# Design review: a minibinder for PC-esterase domain-containing protein 1A-like

The target is PC-esterase domain-containing protein 1A-like, from Percomorphaceae.

Target sequence: MDTFVMQSQARQLLHNKFVLVLGGSVQRSMYKDLVLLLQRDKFLTLPQLKSKGEFSFEQDRLVEGGRLGPLTNGTGYREVRQYHSDHHLLRFYFLTRIYSPYMESILEDLREGLKPDVVIVSSCVWDITRYGPECLEQYKENLHKFFSQIKALVGRDCLMLWTLAMPLAKKIKGGFLVPEVSHLAPSLCYDLIEANFYCSQLADAYGLDVLDLHFHFRFSLQHRMPDGVHWDALAHRRISSLLLGHAADAWGVHLHAPPLSSRTSSSGLQRRLWTTPQT

Starting binder sequence: MIEEFIESLEEDLDDVEDILKVMAKINNDEILIELQVELDELVEELEETKKDYEENEEDDEEIQKKLENIFEKLMELYHKLFGIYHRYRR

Folding the sequences together gives this model.
Amino acid sequence: MDTFVMQSQARQLLHNKFVLVLGGSVQRSMYKDLVLLLQRDKFLTLPQLKSKGEFSFEQDRLVEGGRLGPLTNGTGYREVRQYHSDHHLLRFYFLTRIYSPYMESILEDLREGLKPDVVIVSSCVWDITRYGPECLEQYKENLHKFFSQIKALVGRDCLMLWTLAMPLAKKIKGGFLVPEVSHLAPSLCYDLIEANFYCSQLADAYGLDVLDLHFHFRFSLQHRMPDGVHWDALAHRRISSLLLGHAADAWGVHLHAPPLSSRTSSSGLQRRLWTTPQT
Amino acid sequence: MIEEFIESLEEDLDDVEDILKVMAKINNDEILIELQVELDELVEELEETKKDYEENEEDDEEIQKKLENIFEKLMELYHKLFGIYHRYRR
């Protein structure tokens, strides 16, 4: 399917599901697009994409961190968001590392509370850059710790989805690449690809599903923002569509085709670009 | 326009080269050697097209068509790599 998921499909599919999103700023935008899609047939605006730590986004709630505390670009940054309505529940935790004492606290929150029906998780760029010269070996150890502990915690029916890191530009402009790690920039594209292969193999070995966003977005670079890291609203709606399509397939739910008022070729190999949506 | 397309293709070719390099470290499958040859040919095609553009030997419409053909071949190559990659993960 080469069209976006409709609001009604998203609302029906996620009815009475708890969706947990774990990751960095790209995953925060994934969370935001899902929250928006569940409420309105609209796309994220540029200010909404760029905002972090705000008290509320589209009737969600800042639960912890963000503007409730000091805003920082460091490894101590925290942001927990939740959207709760009568039939939909989404929660987002900002991560700077896949496993840490902080992740242990997140796992404890889940153990003591409602178990998720869907976990969407990614952690890579911070893990392979910000944690010192041993970071790659520690990342491998931390992935094992995370996969084994989250798997033991969630129910057998929980859909666990590891999303591979999206393609980075060669020239990156953004806060995560601070001066202390700027020397890593030349090799980061290669290191990301290598990490994605390792994560994909390991996640599969632990029984997690993998969504290869590197593959899906390689030839859609016009939707990557000038900072070389973040993606526009159309890309995030495409991500939402891939996530929901995967969940529908996993649950045996057929998503209905959009109304016939628009017709596009649906050859997977012939599709090169998405069109900009009408405003 | 054409300059941006060339830069995008160069980035795409570099990404596919990196994927092949990582896969070659994992497996000695002969198919990867064949795909490396295909990639090298696309790199040569792009370099020739860049030269034709820089020397004004062809109009922009012809350059655009050549770039689009390279893009389509690269997409086919990338999908072959993706299919092989999934077979390795099982």
């Amino acid at each position: 399917m080469d069209t976006f998921v409709m609001q009604s499909q998203a609302r029906q599919l996620l009815h009475n599901k708890f969706v947990l999103v774990l990751g960095g700023s790209v995953q925060r935008s994934m969370y935001k697009d899902l929250v928006l899609l569940l409420q309105r047939d609209k796309f994220l605006t540029l200010p909404q994409l760029k905002s972090k730590g705000e008290f509320s986004f589209e009737q969600d709630r800042l639960v912890e961190g963000g503007r409730l505390g000091p805003l920082t670009n460091g490894t101590g940054y925290r942001e927990v968001r939740q959207y709760h309505s009568d039939h939909h529940l989404l929660r987002f935790y900002f991560l700077t590392r896949i496993y840490s004492p902080y992740m242990e606290s997140i796992l404890e929150d889940l153990r003591e509370g409602l178990k998720p029906d869907v976990v969407i998780v990614s952690s890579c760029v911070w893990d392979i850059t910000r944690y010192g010269p041993e970071c790659l070996e520690q990342y491998k150890e931390n992935l094992h710790k995370f996969f084994s502990q989250i798997k033991a915690l969630v129910g057998r029916d929980c859909l666990m989805l590891w999303t591979l890191a999206m393609p980075l530009a060669k020239k990156i402009k953004g806060g995560f690449l601070v001066p202390e790690v700027s020397h890593l920039a030349p090799s980061l594209c290669y290191d990301l690809i290598e990490a994605n292969f390792y994560c994909s193999q390991l996640a599969d070995a632990y029984g997690l599903d993998v969504l290869d966003l590197h593959f899906h977005f390689r030839f859609s670079l016009q939707h990557r923002m000038p900072d070389g890291v973040h993606w526009d609203a159309l890309a995030h709606r495409r991500i939402s569509s891939l996530l929901l399509g995967h969940a529908a397939d996993a649950w045996g739910v057929h998503l209905h085709a959009p109304p016939l008022s628009s017709r596009t070729s649906s050859s997977g190999l012939q599709r090169r670009l998405w069109t900009t949506p009408q405003t | 326009m054409i300059e941006e397309f060339i830069e995008s293709l160069e980035e795409d070719l570099d990404d596919v080269e990196d994927i092949l390099k990582v896969m070659a470290k994992i497996n000695n499958d002969e198919i990867l050697i064949e795909l490396q040859v295909e990639l090298d040919e696309l790199v040569e095609e792009l370099e020739e097209t860049k030269k034709d553009y820089e020397e004004n030997e062809e109009d922009d419409e012809e350059i655009q068509k050549k770039l689009e053909n390279i893009f389509e071949k690269l997409m086919e190559l990338y999908h072959k790599l993706f299919g092989i990659y999934h077979r390795y993960r099982r």

All structures and binding outcomes here are computational predictions, and none has been measured.

## 1. Y85->I

Y85->I, in binder helix 3, gives a poorer predicted binder. The tyrosine rests against target F197 and hydrogen-bonds to target S200, whereas isoleucine keeps only the F197 contact. Helix 1 also adjusts: binder E11 loses its salt bridges to target R218 and R224, while binder D18 gains one to target K170. A short, branched side chain may fill this site less well than the aromatic ring.

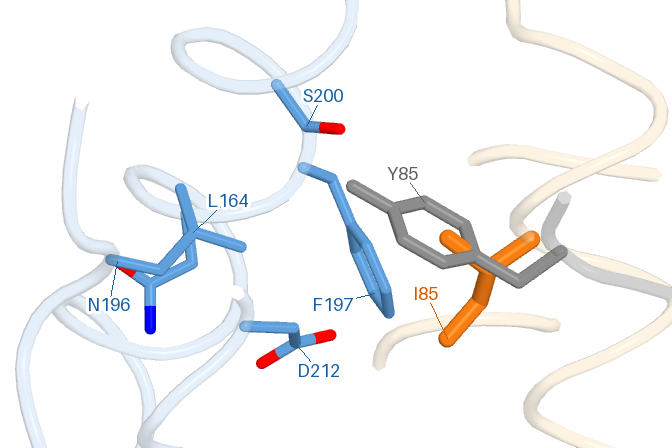
Y85->I beside target F197, S200 and D212, with the old side chain in gray, the new one in orange and target residues in blue. These views use one predicted model apiece and draw its polar contacts as dashes; some don't hold up in repeat predictions, and the text doesn't count them.

## 2. D15->N

With D15->N, in helix 1, the modelled interface deteriorates sharply. The aspartate forms a salt bridge with target R218 and a hydrogen bond with target H214, but asparagine only grazes them. Binder E11 and D12 lose their own bridges to R218 as well. Since the two side chains are nearly the same size, the missing negative charge is the likely cause.

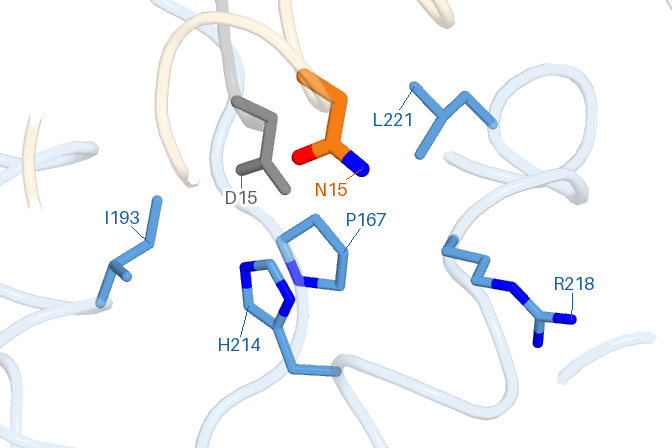
D15->N among target P167, H214, R218 and L221.

## 3. F82->Y

F82->Y, in helix 3, leaves predicted binding about the same and is not kept. Either ring lies against target D212 and F215. The added hydroxyl finds no new partner, so the site appears to accept it without benefit.

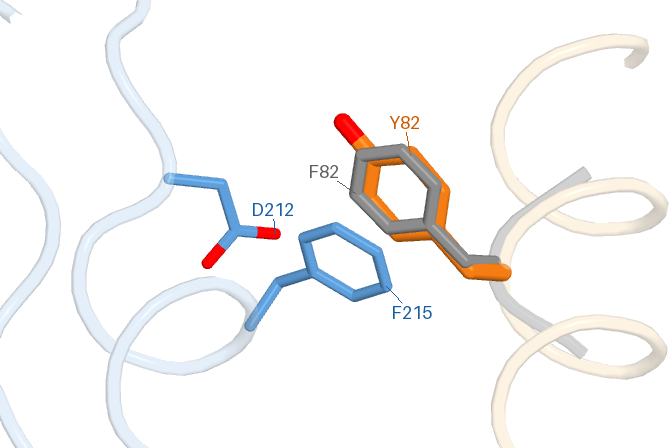
F82->Y next to target D212 and F215.

## 4. D14->E + D15->S

The helix 1 pair D14->E + D15->S makes a much poorer predicted binder. Binder E14 retains the salt bridge to target K170. Binder S15 hydrogen-bonds to target R218, but it cannot pair with that charge and no longer bonds to target H214. Binder E11 and D12 again lose their bridges to R218. The substitutions are not separated here, though the resemblance to D15->N points toward the loss of charge at position 15.

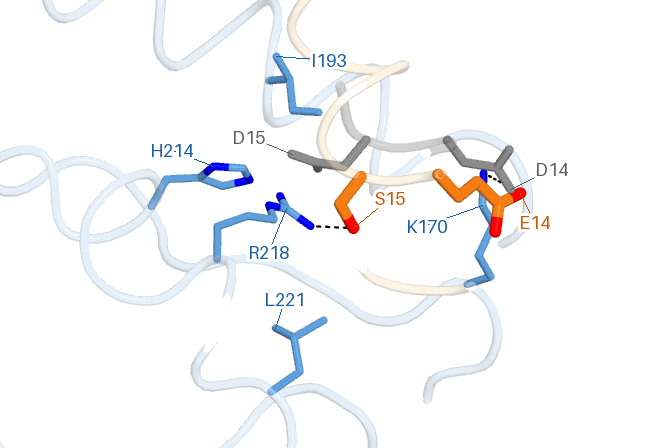
D14->E + D15->S with target K170, H214 and R218.

## 5. R89->E

After R89->E, in the binder's C-terminal loop, the modelled interface deteriorates greatly. The arginine hydrogen-bonds to target S200 and touches target V210. The variant cannot be placed on the target with confidence, so its contacts are unknown. One possibility is that glutamate both lacks arginine's reach and is repelled by the nearby acidic target residues D204 and D212.

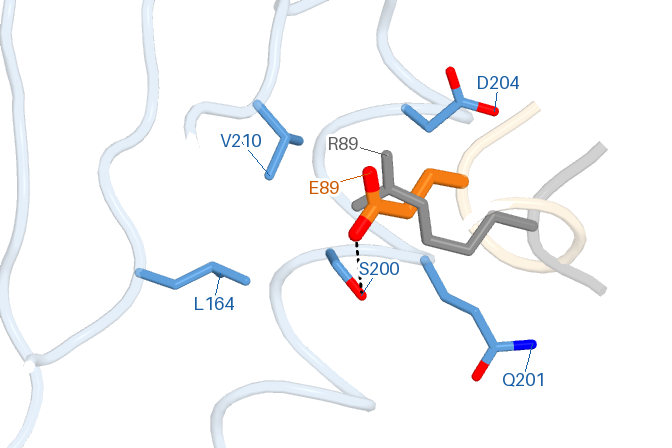
R89->E near target S200, D204 and V210.

## 6. D18->N

D18->N, in helix 1, gives a better predicted binder, and this variant becomes the parent sequence. Both side chains sit against target Y190 and I193, where a neutral amide may be easier to bury than a carboxylate.

The contact changes occur farther away. Binder Y88 and R89 now meet target F197, and Y88 gains a backbone hydrogen bond with target Q201. Meanwhile, binder H79 leaves target F215, binder F82 leaves target D212, and binder Y85 gives up its hydrogen bond to target S200, which suggests that this bond is dispensable.

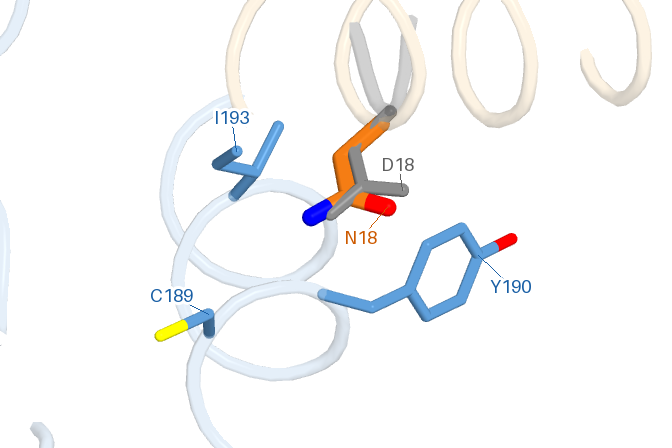
D18->N alongside target C189, Y190 and I193.

## 7. M1->G + I19->H

With M1->G + I19->H, the modelled interface improves, and both substitutions join D18->N in the parent sequence. The binder's N-terminal residue has no stable target contact in either form. In helix 1, H19 touches target I193 and F197 just as isoleucine does. Elsewhere, binder D15 fits less closely against target H214, and binder R90 draws away from target D204. These contacts do not explain the gain, and neither substitution can be credited alone.

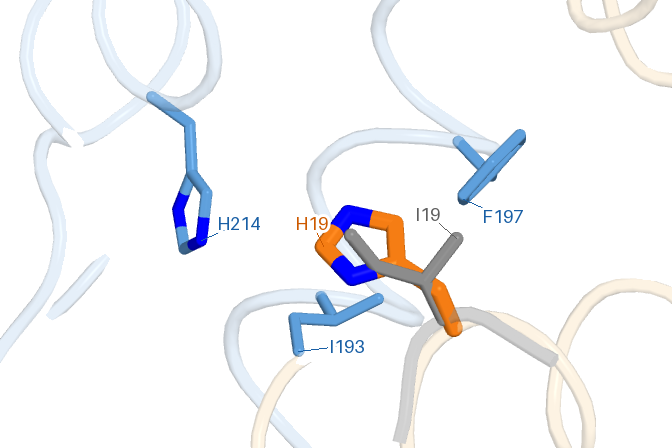
I19->H with target I193, F197 and H214.

## 8. F71->H + M75->E

Combining F71->H + M75->E in helix 3 yields a poorer predicted binder than the parent sequence. Both new residues still reach target F219, but position 71 loses target R271, and the salt bridges from binder E11 and D12 to target R218 disappear. A polar ring and a carboxylate probably cover the hydrophobic F219 less well than phenylalanine and methionine do, although the share of each is unknown.

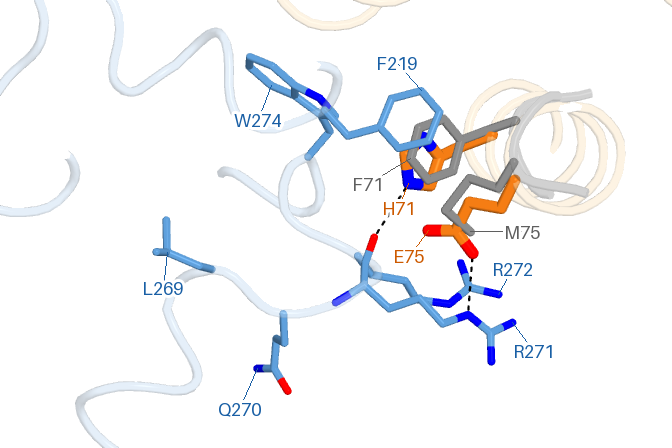
F71->H + M75->E near target F219, R271 and R272.

## 9. E76->V

The modelled interface deteriorates with E76->V, in helix 3. Neither residue makes a lasting contact with the target, so the contacts offer no explanation. The cost may lie within the binder, since valine generally favors helices less than glutamate does and is less suited to solvent exposure.

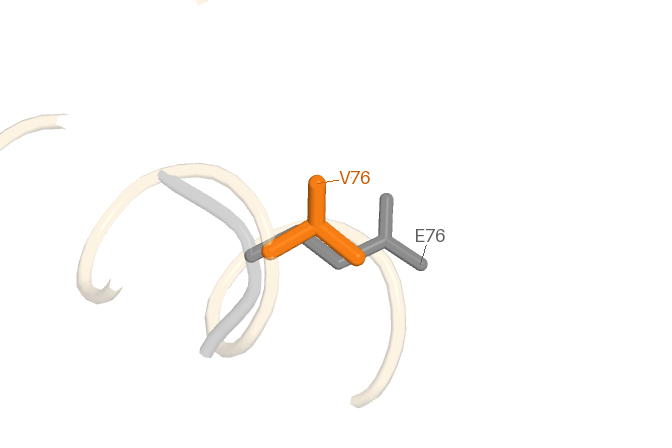
E76->V, with no target residue close enough to be drawn.

## 10. F71->A

F71->A, in helix 3, produces a poorer predicted binder. Phenylalanine lies against target F219 and R271, while alanine holds on to neither. Neighboring binder L74 also loses F219, and binder H19 and R89 lose target F197, with R89 meeting target V210 instead. This single substitution suggests that the large ring matters in its own right, perhaps by helping to seat the helix.

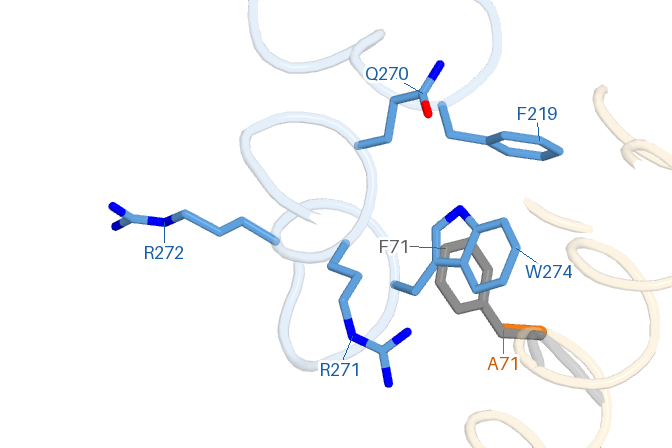
F71->A beside target F219, R271 and W274.

## 11. F82->L

When helix 3 carries F82->L, the modelled interface deteriorates. In the current parent sequence, F82 again touches both target D212 and F215, but leucine reaches only F215. Binder Y88 and R89 come away from target F197, and a restored hydrogen bond from binder Y85 to target S200 does not make up the difference. Given that tyrosine is tolerated, position 82 seems to prefer an aromatic ring.

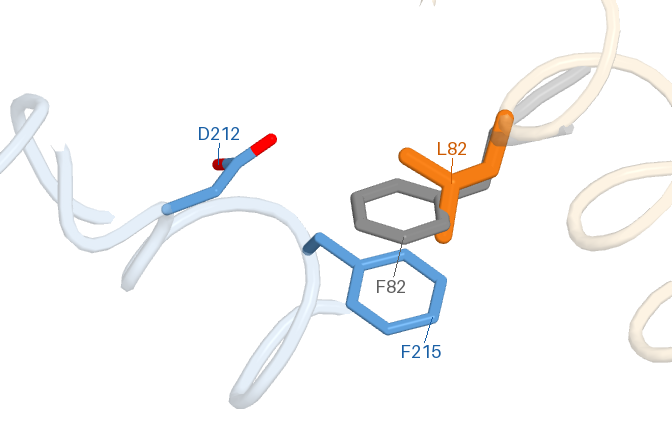
F82->L next to target D212 and F215.

## 12. E72->R + L74->I

E72->R + L74->I, both in helix 3, makes no appreciable difference to predicted binding, and the parent sequence stands. Binder position 72 has no persistent target contact with either charge, and I74 preserves leucine's contact with target F219. The result is consistent with a conservative hydrophobic swap accompanied by a charge reversal outside the interface.

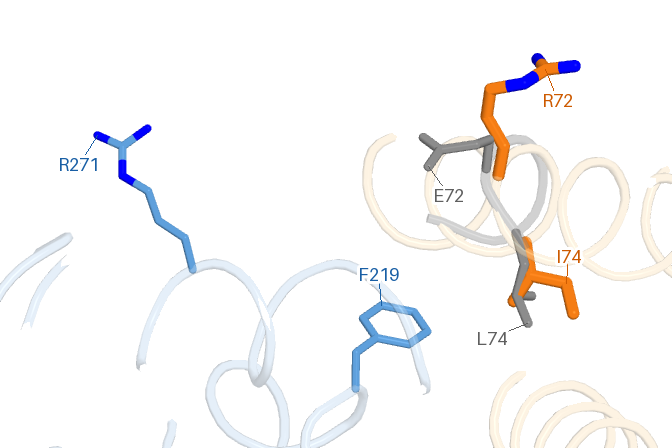
E72->R + L74->I with target F219 and R271.

## 13. E68->Y

With E68->Y, in helix 3, the modelled interface holds about level, and the substitution is not carried forward. Glutamate has no regular partner on the target, whereas tyrosine reaches target L269, as binder F71 now does too. L269 lies toward the target's C-terminus, in a stretch that may be too flexible for added contact to count for much.

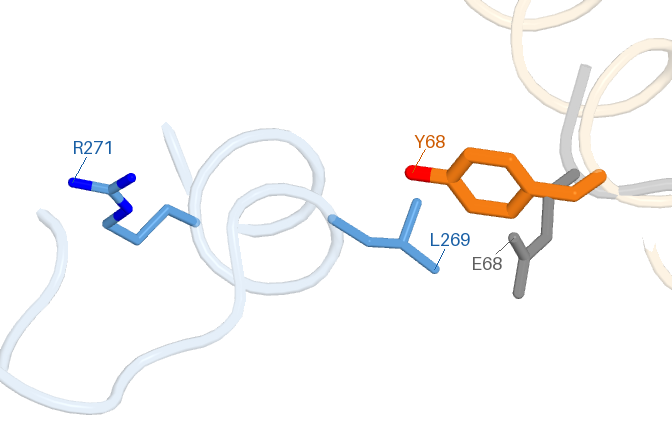
E68->Y near target L269 and R271.

## 14. N18->V + R89->N

N18->V + R89->N, in helix 1 and the C-terminal loop, gives a far poorer predicted binder. Valine keeps the contacts with target Y190 and I193. In the parent sequence, R89 leans on target F197, hydrogen-bonds to target S200 and forms a salt bridge with target D212, while N89 merely brushes target S200, Q201 and D204. The binder shifts position, and its E11 loses the bridge to target R218. Together with R89->E, this implicates the loss of arginine, though valine may contribute.

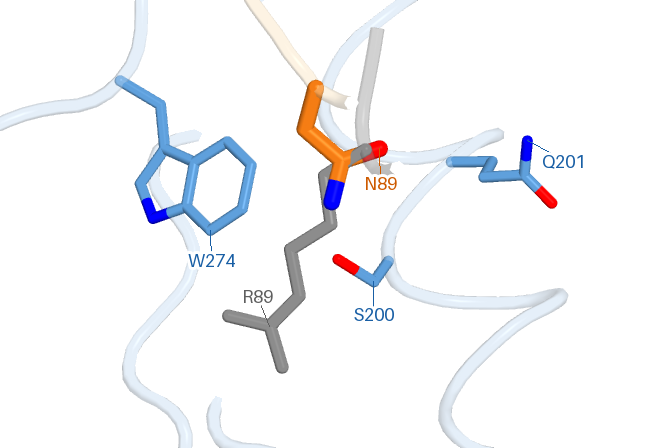
R89->N near target S200, Q201 and W274, with the old binder laid onto the new pose.

## 15. H19->Y + Y78->E

Predicted binding is essentially unchanged by H19->Y + Y78->E, in helices 1 and 3, so neither is kept. Binder Y19 retains target I193 and F197 and adds a hydrogen bond to target H214, while binder D15 loses its own bond to that histidine. Binder E78 gives up target F215 but forms a salt bridge to target R218, as binder E11 and D12 lose theirs. Binder F5 and S8 also reach target W274. The gains and losses plausibly cancel, with H214 and R218 exchanging partners.

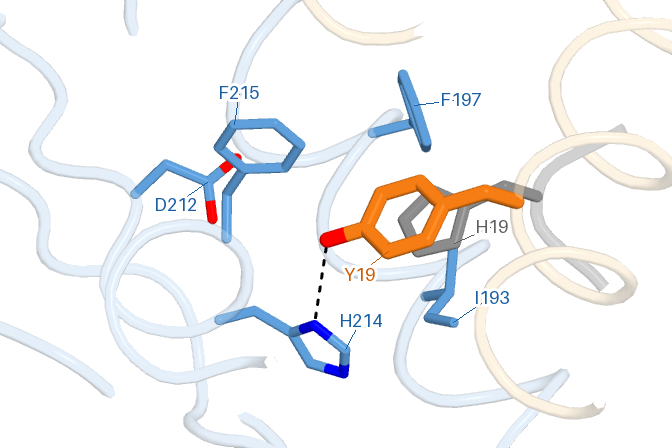
H19->Y among target I193, F197 and H214.

## 16. Y85->R

Y85->R, in helix 3, results in a poorer predicted binder. Arginine maintains the contact with target F197 and adds a salt bridge to target D212, but binder R89 loses those same interactions. The new arginine appears to displace the existing one, so the added bridge may bring nothing to offset the missing aromatic ring.

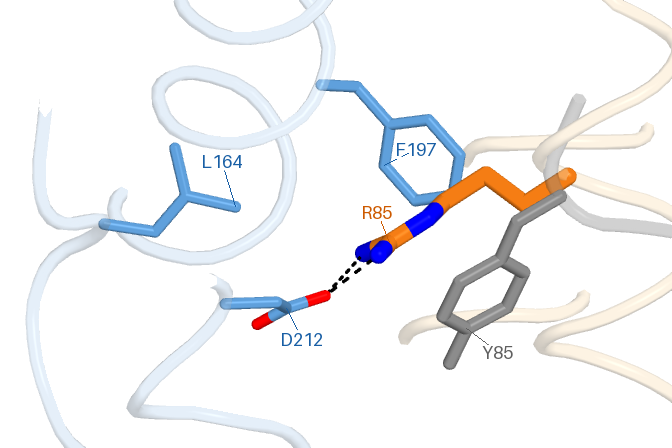
Y85->R beside target L164, F197 and D212.

## 17. R90->E

The modelled interface neither improves nor deteriorates noticeably with R90->E, at the binder's C-terminus, and the parent sequence is retained. Both side chains only skim target Q201. The same charge reversal is very costly at binder position 89, which suggests that the effect there depends on specific contacts more than on overall charge.

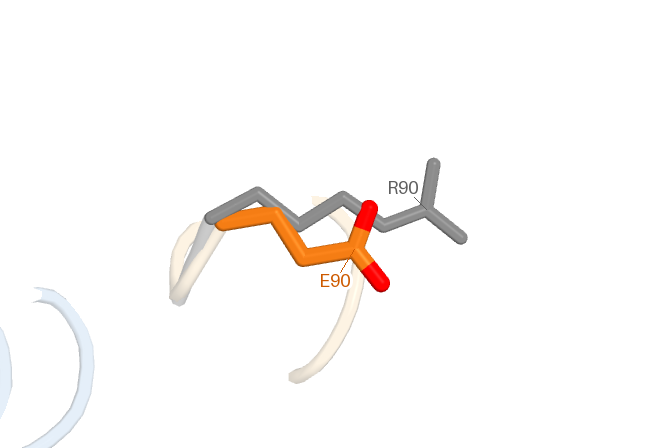
R90->E, with no target residue near enough to be shown.

## The best design and what the predictions favor

The best design is variant 7, which carries M1->G + D18->N + I19->H. It is a far better predicted binder than the starting sequence, and its interface is modelled with confidence.

Final binder sequence: GIEEFIESLEEDLDDVENHLKVMAKINNDEILIELQVELDELVEELEETKKDYEENEEDDEEIQKKLENIFEKLMELYHKLFGIYHRYRR

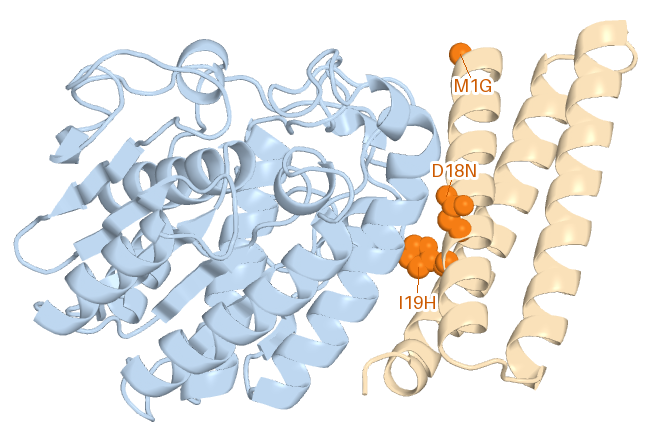
The whole final complex, with the target in pale blue, the binder in pale orange and the side chains that differ from the start as orange spheres.

On binder helix 1, the predictions favor an acidic cluster of E11, D12 and D15 facing target R218. Position 15 should stay aspartate, since both variants that neutralize it fare much worse. Farther along, target Y190, I193 and F197 form a largely hydrophobic surface met by binder N18, H19, V22, M23 and I26. Asparagine is preferred to aspartate at 18, while histidine at 19 is supported only in combination with G1. Binder K21 touches target Y190 and binder K25 pairs with target E194. The roles of binder positions 11, 12, 21, 22, 23, 25 and 26 rest on modelled contacts alone, as none is substituted.

On helix 3, the predictions favor hydrophobic side chains at binder 71, 74 and 75 around target F219, including a large ring at 71. Binder Y78 spans target F215, R218 and F219, although glutamate is tolerated there alongside Y19. An aromatic residue suits binder 82, against target F215, and tyrosine suits binder 85, against target F197. In the loop that follows, binder 89 is best left as arginine, which reaches target F197, S200 and D212.

The predictions argue against removing the charge at binder 15, replacing R89, shrinking F71 or F82, making 71 and 75 polar together, and placing isoleucine or arginine at 85. Peripheral binder positions 68, 72 and 90 accept the substitutions tried without gain, but valine at 76 is best avoided even though it lies outside the modelled interface.